Designing a minibinder against BamE

The starting design was a helical minibinder of 78 residues, set against the outer membrane protein assembly factor BamE from Bacteroidota. All structures and effects on binding described here were computed, and none was measured.

Target sequence: MSYNPNYPFDKEKWLTNKDKRYELSADIIESKMLIGKTKSEIKQLLGDEGNSDNSDYWNYYLGFRSGFAIIDASVLYNEFEDGKAVKIGQRET

Starting binder sequence: MNLEELIKELEKNRKMSLKEIKKKVKKVAKEEGLSEAIIELIDKKFKKLEENAGKEVNPSLYNIIFAKFLKRILAFLQ

A model of the two together, with the target as the first chain:
Amino acid sequence: MSYNPNYPFDKEKWLTNKDKRYELSADIIESKMLIGKTKSEIKQLLGDEGNSDNSDYWNYYLGFRSGFAIIDASVLYNEFEDGKAVKIGQRET
Amino acid sequence: MNLEELIKELEKNRKMSLKEIKKKVKKVAKEEGLSEAIIELIDKKFKKLEENAGKEVNPSLYNIIFAKFLKRILAFLQ
């Protein structure tokens, strides 16, 4: 039986336990905490993942979730419009 | 270069393009004599990442994901 807890977002856990970020991503998405934020504000919350300031599509590594195919990493995506996040979600890549 | 060294380079450098990663991985796979089944998994991973590359310009993400994927392959081989 796979164990995949869903925890409230915690900046320290996010920054220090990158392989388990999928445990935090549901809260990020459901709370809508990133919606309306600027790119600078998101970097303050989630850190600098090397996403370009010129890109309106950002990704953060979430880890390889238990129970998914060995090749599939989870990624948190952020879509921006007019410099502010308008869509936040999770996908496998 | 061997698989472990490539993994460390991906984690440290974080700036290799998918094209560069693909070239280096194919060379390592040949030199290490990886099985056709393992090469097929690697090719499938590249296809998946390439399908998403048009939506983003973040080589750091590709480097991290591929390094973690290769670590999983290495653990499977041992």

The binder lay against the target's strands and loops, mainly using its third and fourth helices and the loop between them. Helix 3 ran past the target's Ile71, Asp72, Arg91 and Thr93, while the connecting loop reached the target's Asn51 and Tyr57. Helix 4 covered a largely hydrophobic surface including the target's Tyr61, Phe64, Ile70, Ile71 and Ala73, with the target's Asp19 at its edge.

Every mutation below was made in the binder. Each design was compared with the parent sequence, meaning the best one up to that point, initially the starting design.

Design 1. Lys45 in helix 3 was changed to Pro. The lysine had packed against the target's Ile71 and hydrogen bonded to the backbone at Ile71 and Thr93. The design ranked far worse, and no reliable binding arrangement emerged. Proline cannot donate those hydrogen bonds and tends to distort helices, and either could have contributed.

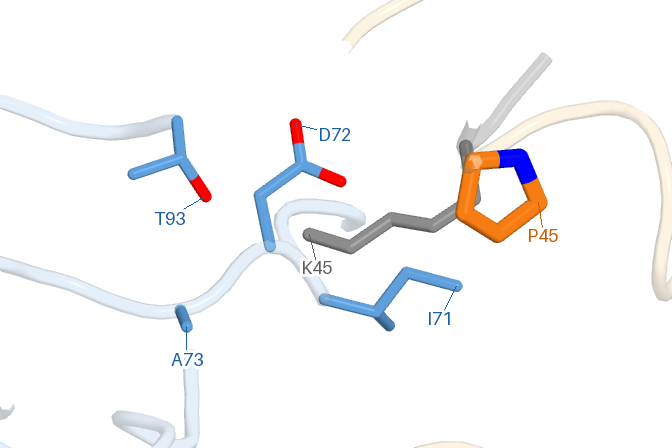
Lys45 to Pro is shown near the target's Ile71, Asp72 and Thr93, with the old side chain gray, the new one orange and target residues blue. Only one of the repeated predictions is pictured each time, with dashes for its possible hydrogen bonds; the text goes by what most predictions agree on, which may be fewer bonds.

Design 2. Lys45 to Asn was paired with Leu49 to His. Lys45 had bonded to the target backbone at Ile71 and Thr93, while Leu49 only grazed Thr93. The pair was predicted to be neutral and was not kept. Asn45 retained the bond to Ile71, and His49 made no lasting contact. Some neighboring contacts with the target's Thr93 disappeared, while the binder's Tyr62 gained a hydrogen bond to the target's Arg91, so gains may have offset losses.

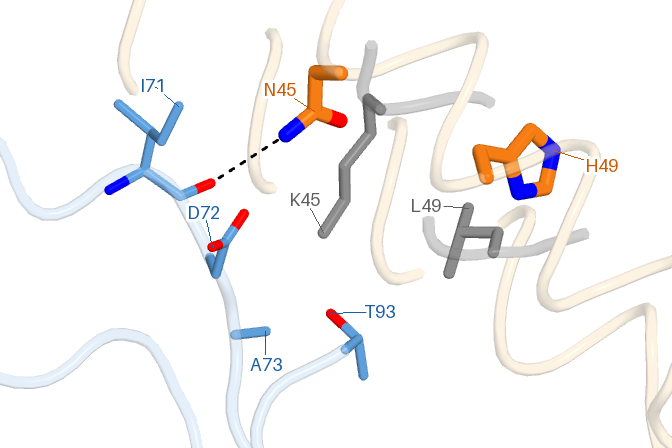
Lys45 to Asn and Leu49 to His are shown with the target's Ile71, Asp72, Ala73 and Thr93.

Design 3. Lys45, with its packing and backbone hydrogen bonds around the target's Ile71, was changed to Val. This ranked lower, and the binder could not be placed with confidence. Valine, like proline, lacks the side-chain donor that lysine and asparagine share, suggesting that a hydrogen bond to the target backbone mattered here.

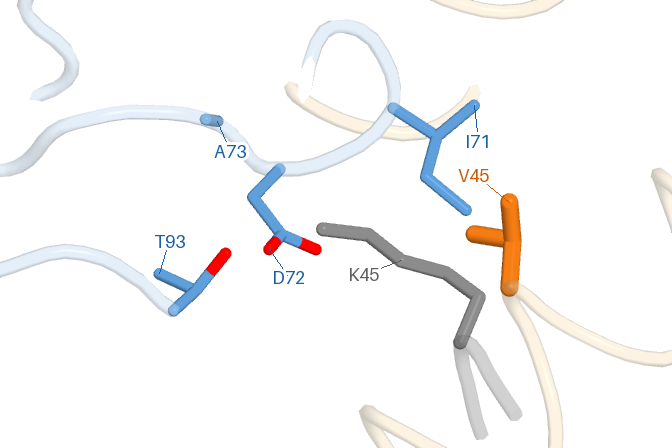
Lys45 to Val is shown beside the target's Ile71, Asp72 and Thr93.

Design 4. Lys68 in helix 4 was changed to Arg. It had formed a salt bridge with the target's Asp19 and rested against Tyr61 and Phe64. The ranking was essentially unchanged, so lysine stayed. Arginine made the same contacts, as might be expected of another long, positively charged side chain.

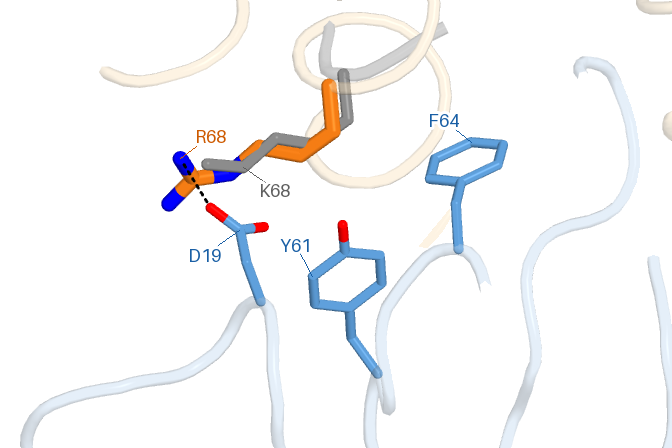
Lys68 to Arg is shown with the target's Asp19, Tyr61 and Phe64.

Design 5. Phe66, a helix 4 residue with no persistent target contact, was changed to Met. The design ranked better and became the parent sequence. Methionine also stayed clear of the target, and the binder's Glu56 lost its packing on the target's Tyr57. The contacts did not explain the gain, though packing within the binder may have changed.

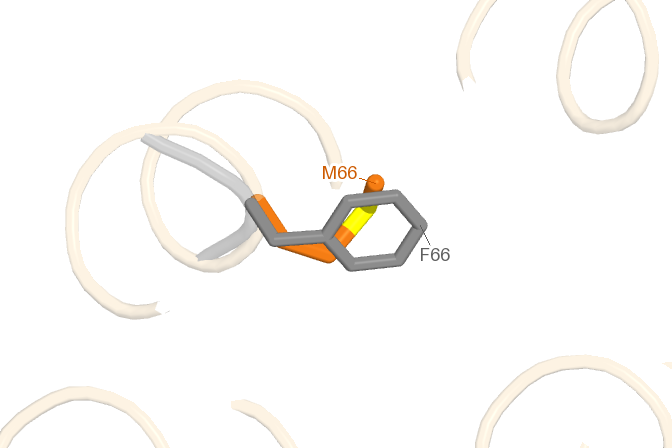
Phe66 to Met is shown, with no target residue near enough to be drawn.

Design 6. Lys55, which lay in the connecting loop against the target's Tyr57, was changed to Arg. The mutation was predicted to be neutral and was dropped. Arginine kept that packing and added a salt bridge to the target's Glu79. Exposed salt bridges often yield little, because both charges already interact well with water.

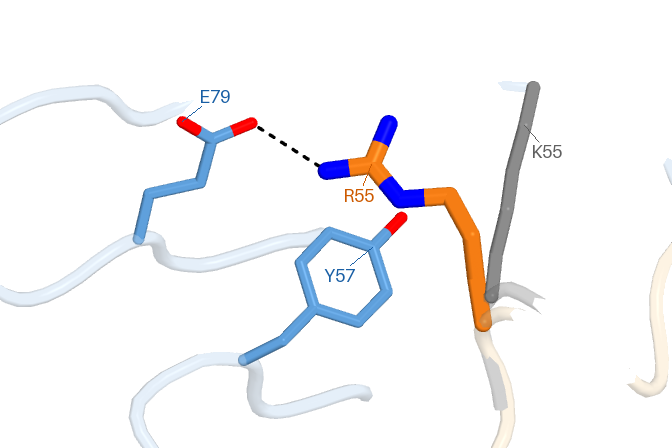
Lys55 to Arg is shown with the target's Tyr57 and Glu79.

Design 7. Lys48 in helix 3 was changed to Val. The lysine had paired with the target's Asp72 and packed on Thr93. This design ranked about level with the parent sequence, which was retained. Valine preserved the packing without the salt bridge, suggesting that the charge pair was dispensable in this setting.

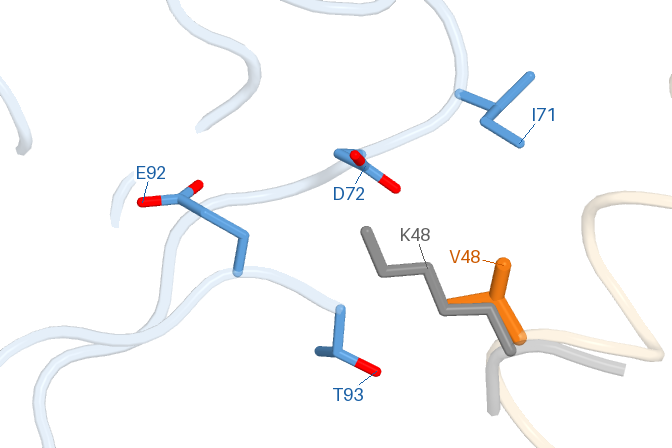
Lys48 to Val is shown near the target's Ile71, Asp72 and Thr93.

Design 8. Asn58 to Pro was combined with Lys68 to Asp. Asn58 had hydrogen bonded to the target's Asn51 and the backbone of Glu49, while Lys68 had bridged to Asp19 and packed on Tyr61 and Phe64. Together the mutations were expected to enhance affinity, and both entered the parent sequence. Pro58 packed on the target's Gly50 and Asn51. Asp68 gave up the salt bridge but hydrogen bonded to Tyr61 and kept the aromatic contacts. The binder's Lys55, Glu56 and Ser60 also gained hydrogen bonds to the target. Proline may have stiffened the loop in a useful shape, but neither mutation could be credited separately.

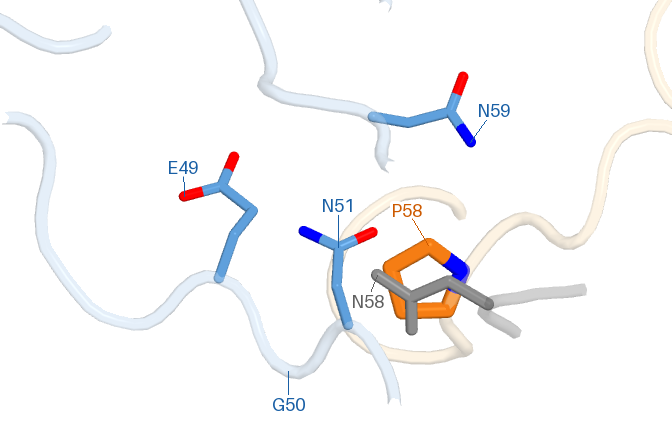
Asn58 to Pro is shown with the target's Glu49, Gly50, Asn51 and Asn59.

Design 9. Leu41 to Val in helix 3 accompanied Phe69 to Tyr in helix 4. Leu41 had touched the target's Ile70, and Phe69 its Phe64 and Ile71. The pair was predicted to be strongly deleterious, and the modelled placement became unreliable. A shorter side chain at 41 or an added hydroxyl at 69 could have disturbed this hydrophobic patch, but their effects were not separated.

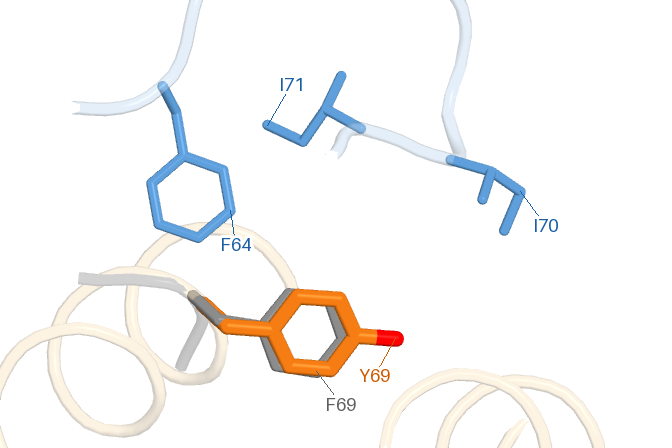
Phe69 to Tyr is shown with the target's Phe64, Ile70 and Ile71.

Design 10. Lys48, the partner of the target's Asp72 and Thr93, was changed to Gln. The design ranked worse. Glutamine hydrogen bonded to Asp72 and packed on Ile71 and Thr93, while the binder's Lys55 lost its backbone hydrogen bond to the target's Asn59. Lost charge alone was an unconvincing explanation, since valine had been tolerated, albeit in an earlier parent sequence.

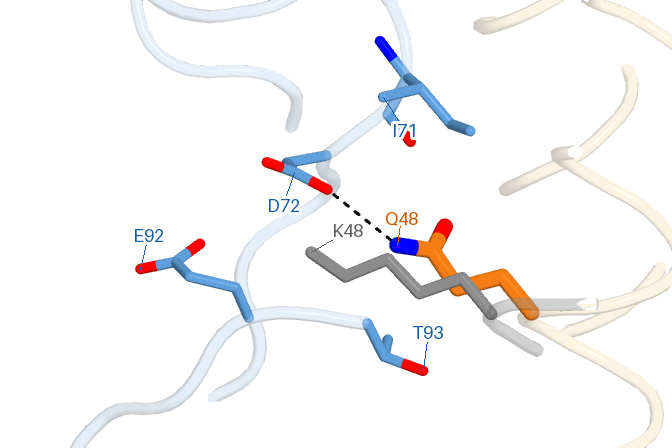
Lys48 to Gln is shown beside the target's Ile71, Asp72 and Thr93.

Design 11. Pro58, which sat against the target's Gly50 and Asn51, was changed to Lys. This ranked far lower and gave no dependable model of the complex. A long, flexible residue may have suited this turn into helix 4 less well than the compact proline or the original asparagine.

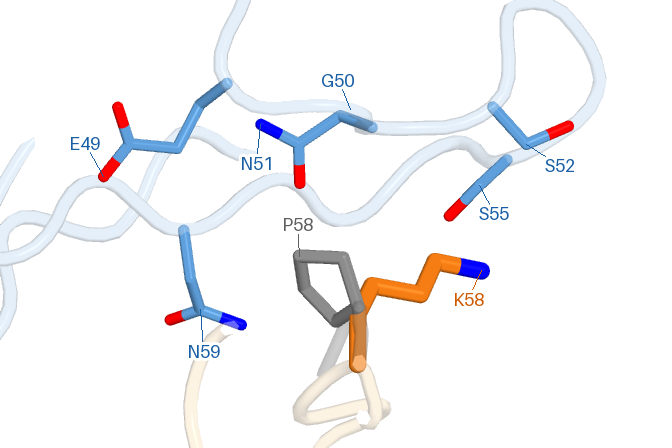
Pro58 to Lys is shown near the target's Glu49, Gly50, Asn51 and Asn59.

Design 12. Asn52 in helix 3, hydrogen bonded to the target's Arg91 and Thr93, was changed to Glu. The predicted effect was neutral, and asparagine remained. Glutamate formed a salt bridge with Arg91 and kept a bond to Thr93, but the binder's Lys55 lost its backbone bond to the target's Asn59. One workable polar arrangement seemed to have replaced another.

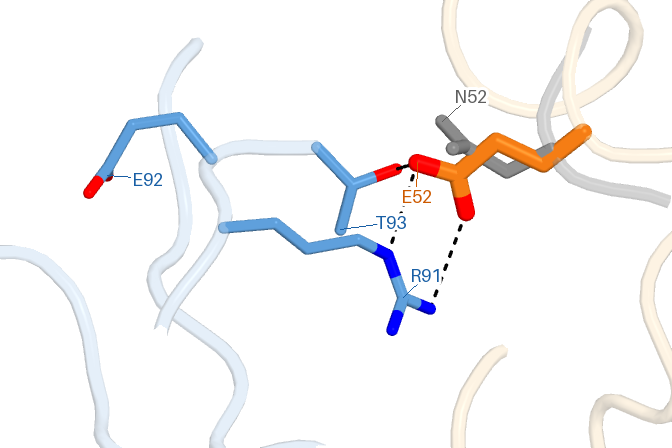
Asn52 to Glu is shown with the target's Arg91, Glu92 and Thr93.

Design 13. Leu61 in helix 4 was changed to Val. The leucine had packed against the target's Asn59, Tyr61 and Val75. The design ranked far higher and became the parent sequence. Valine left those partners and packed on the target's Glu49 instead. The smaller side chain may have let the helix sit more comfortably, although the contacts alone did not account for so large a gain.

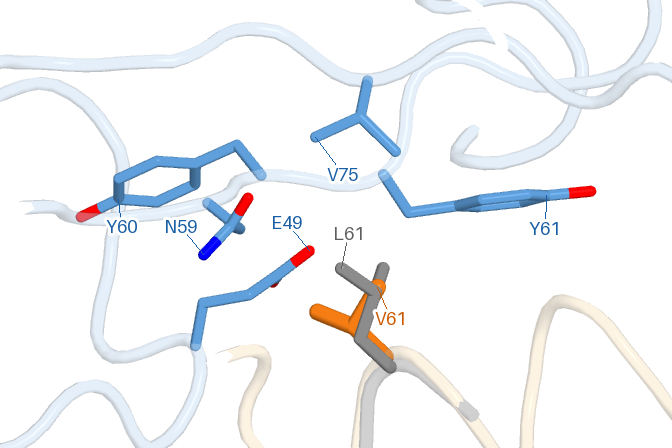
Leu61 to Val is shown among the target's Glu49, Asn59, Tyr61 and Val75.

Design 14. Glu56 in the loop was changed to Gly. It had packed against the target's Ser55 and hydrogen bonded to it. The mutation was expected to reduce affinity. Glycine made a backbone hydrogen bond to the target's Asn59, but the Ser55 contacts vanished and packing shifted elsewhere, with the binder's Lys55 leaving the target's Tyr57. Losing the side chain and loosening the loop probably both carried a cost.

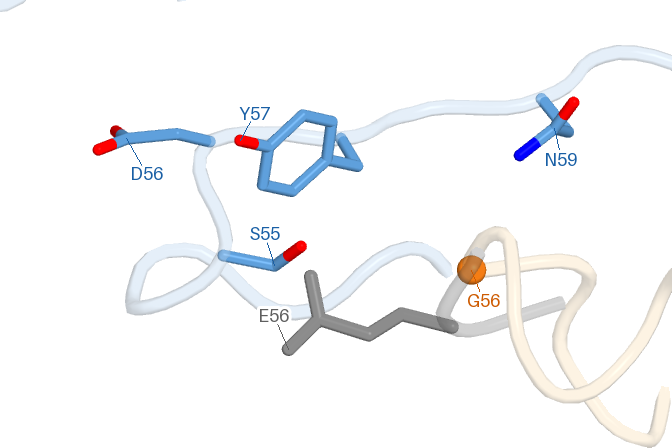
Glu56 to Gly is shown with the target's Ser55, Tyr57 and Asn59.

Design 15. Leu49, which by now packed on the target's Thr93, was changed to Glu. The design ranked much worse. Glutamate scarcely reached Thr93, and the binder's loop lost contacts with the target's Ser55, Tyr57 and Asn59, despite new packing elsewhere. Because histidine had been tolerated in design 2, the negative charge may have been more troublesome than the loss of leucine itself.

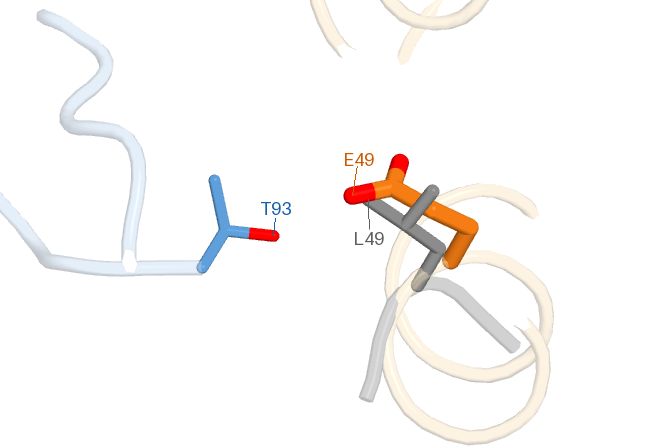
Leu49 to Glu is shown next to the target's Thr93.

Design 16. Asp68 was changed to Glu. The aspartate had hydrogen bonded to the target's Tyr61 and packed on Tyr61 and Phe64. This mutation was predicted to be strongly deleterious. Glutamate kept the Phe64 contact, lost Tyr61 and brought its negative charge close to the target's Asp19. The binder's Phe69 and Arg72 also lost contacts. The extra methylene probably carried the acid toward a repulsion that aspartate avoided, at a site where lysine and arginine had found attraction.

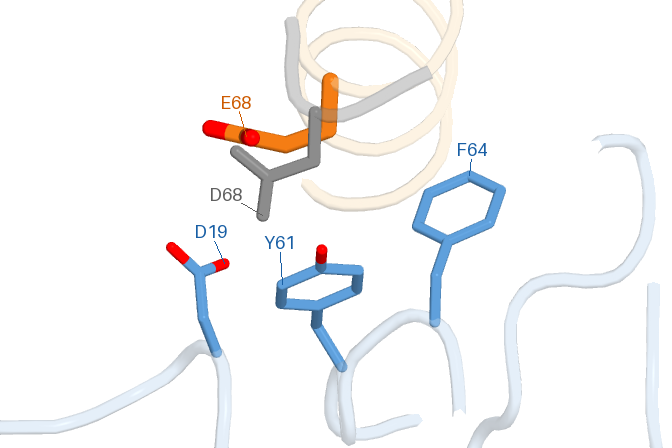
Asp68 to Glu is shown with the target's Asp19, Tyr61 and Phe64.

Design 17. Arg72 in helix 4 was changed to Ile. The arginine had lain against the target's Phe64 and Ile70 and hydrogen bonded to the Ile70 backbone. The design ranked far lower, with no trustworthy placement on the target. Isoleucine was hydrophobic like these neighbors, but it lacked arginine's reach and hydrogen-bonding tip, which may explain the drop.

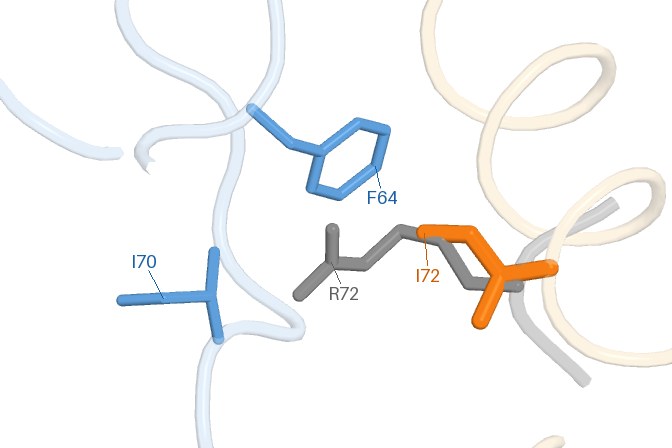
Arg72 to Ile is shown beside the target's Phe64 and Ile70.

Design 18. Asp43 to Ser was combined with Asn52 to Glu. Asp43 had no regular target contact, while Asn52 had bonded to the target's Arg91 and Thr93. The pair ranked worse. Ser43 stayed off the interface, and Glu52 formed a salt bridge with Arg91 but only packed on Thr93. The binder's Lys55 lost its contacts with the target's Tyr57 and Asn59. Glu52 had been neutral before Val61 arrived, so the decline could reflect Ser43, the changed parent sequence or both.

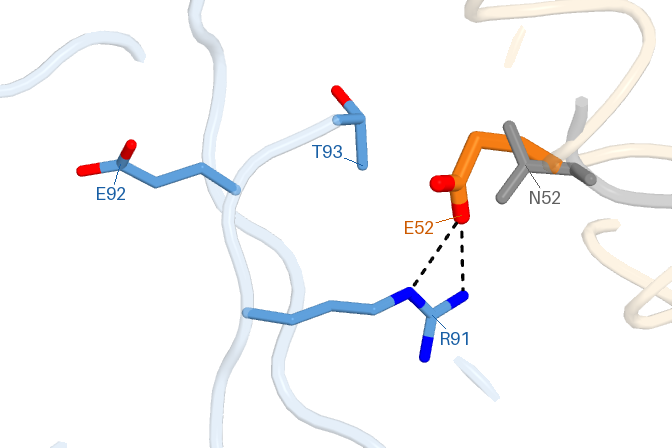
Asn52 to Glu is shown near the target's Arg91, Glu92 and Thr93.

The best sequence overall was design 13, which carried Asn58 to Pro, Leu61 to Val, Phe66 to Met and Lys68 to Asp. It ranked far better than the starting design, and its interface was predicted with confidence.

Final binder sequence: MNLEELIKELEKNRKMSLKEIKKKVKKVAKEEGLSEAIIELIDKKFKKLEENAGKEVPPSVYNIIMADFLKRILAFLQ

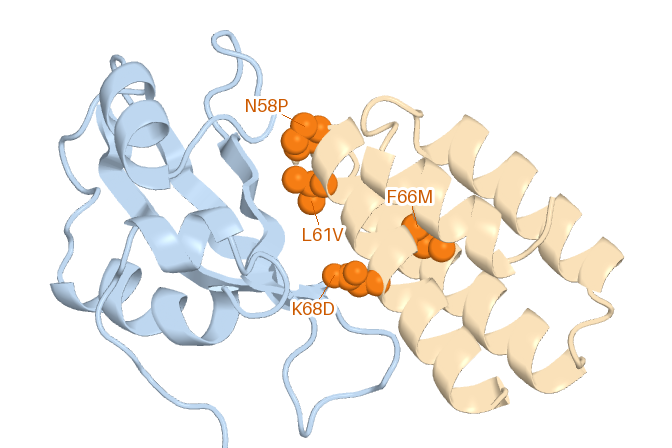
The whole final complex is shown with the target pale blue, the binder pale orange and the side chains that differ from the start as orange spheres.

Against this target, the predictions favored hydrophobic packing bordered by well-placed hydrogen bonds. The binder's Leu41, Ile64, Ile65 and Phe69 covered the target's Tyr61, Phe64, Ile70, Ile71 and Ala73, although none of these binder residues was mutated alone. Beside that patch, binder position 45 appeared to need a hydrogen bond donor such as lysine, and position 72 favored the long, polar-tipped arginine. Position 52 accepted asparagine or, in one setting, glutamate opposite the target's Arg91.

Around the start of helix 4, the predictions favored a compact proline at binder position 58, a small hydrophobic valine at 61 and a glutamate at 56 to meet the target's Ser55. At 68 they favored a short aspartate bonded to the target's Tyr61, introduced together with Pro58. Away from the interface, methionine was preferred to phenylalanine at 66.

Adding a salt bridge brought no clear predicted benefit. The binder substitutions to avoid were proline or valine at 45, glutamine at 48, glutamate at 49 or 68, glycine at 56, lysine at 58, isoleucine at 72, and the pairings of Val41 with Tyr69 and Ser43 with Glu52.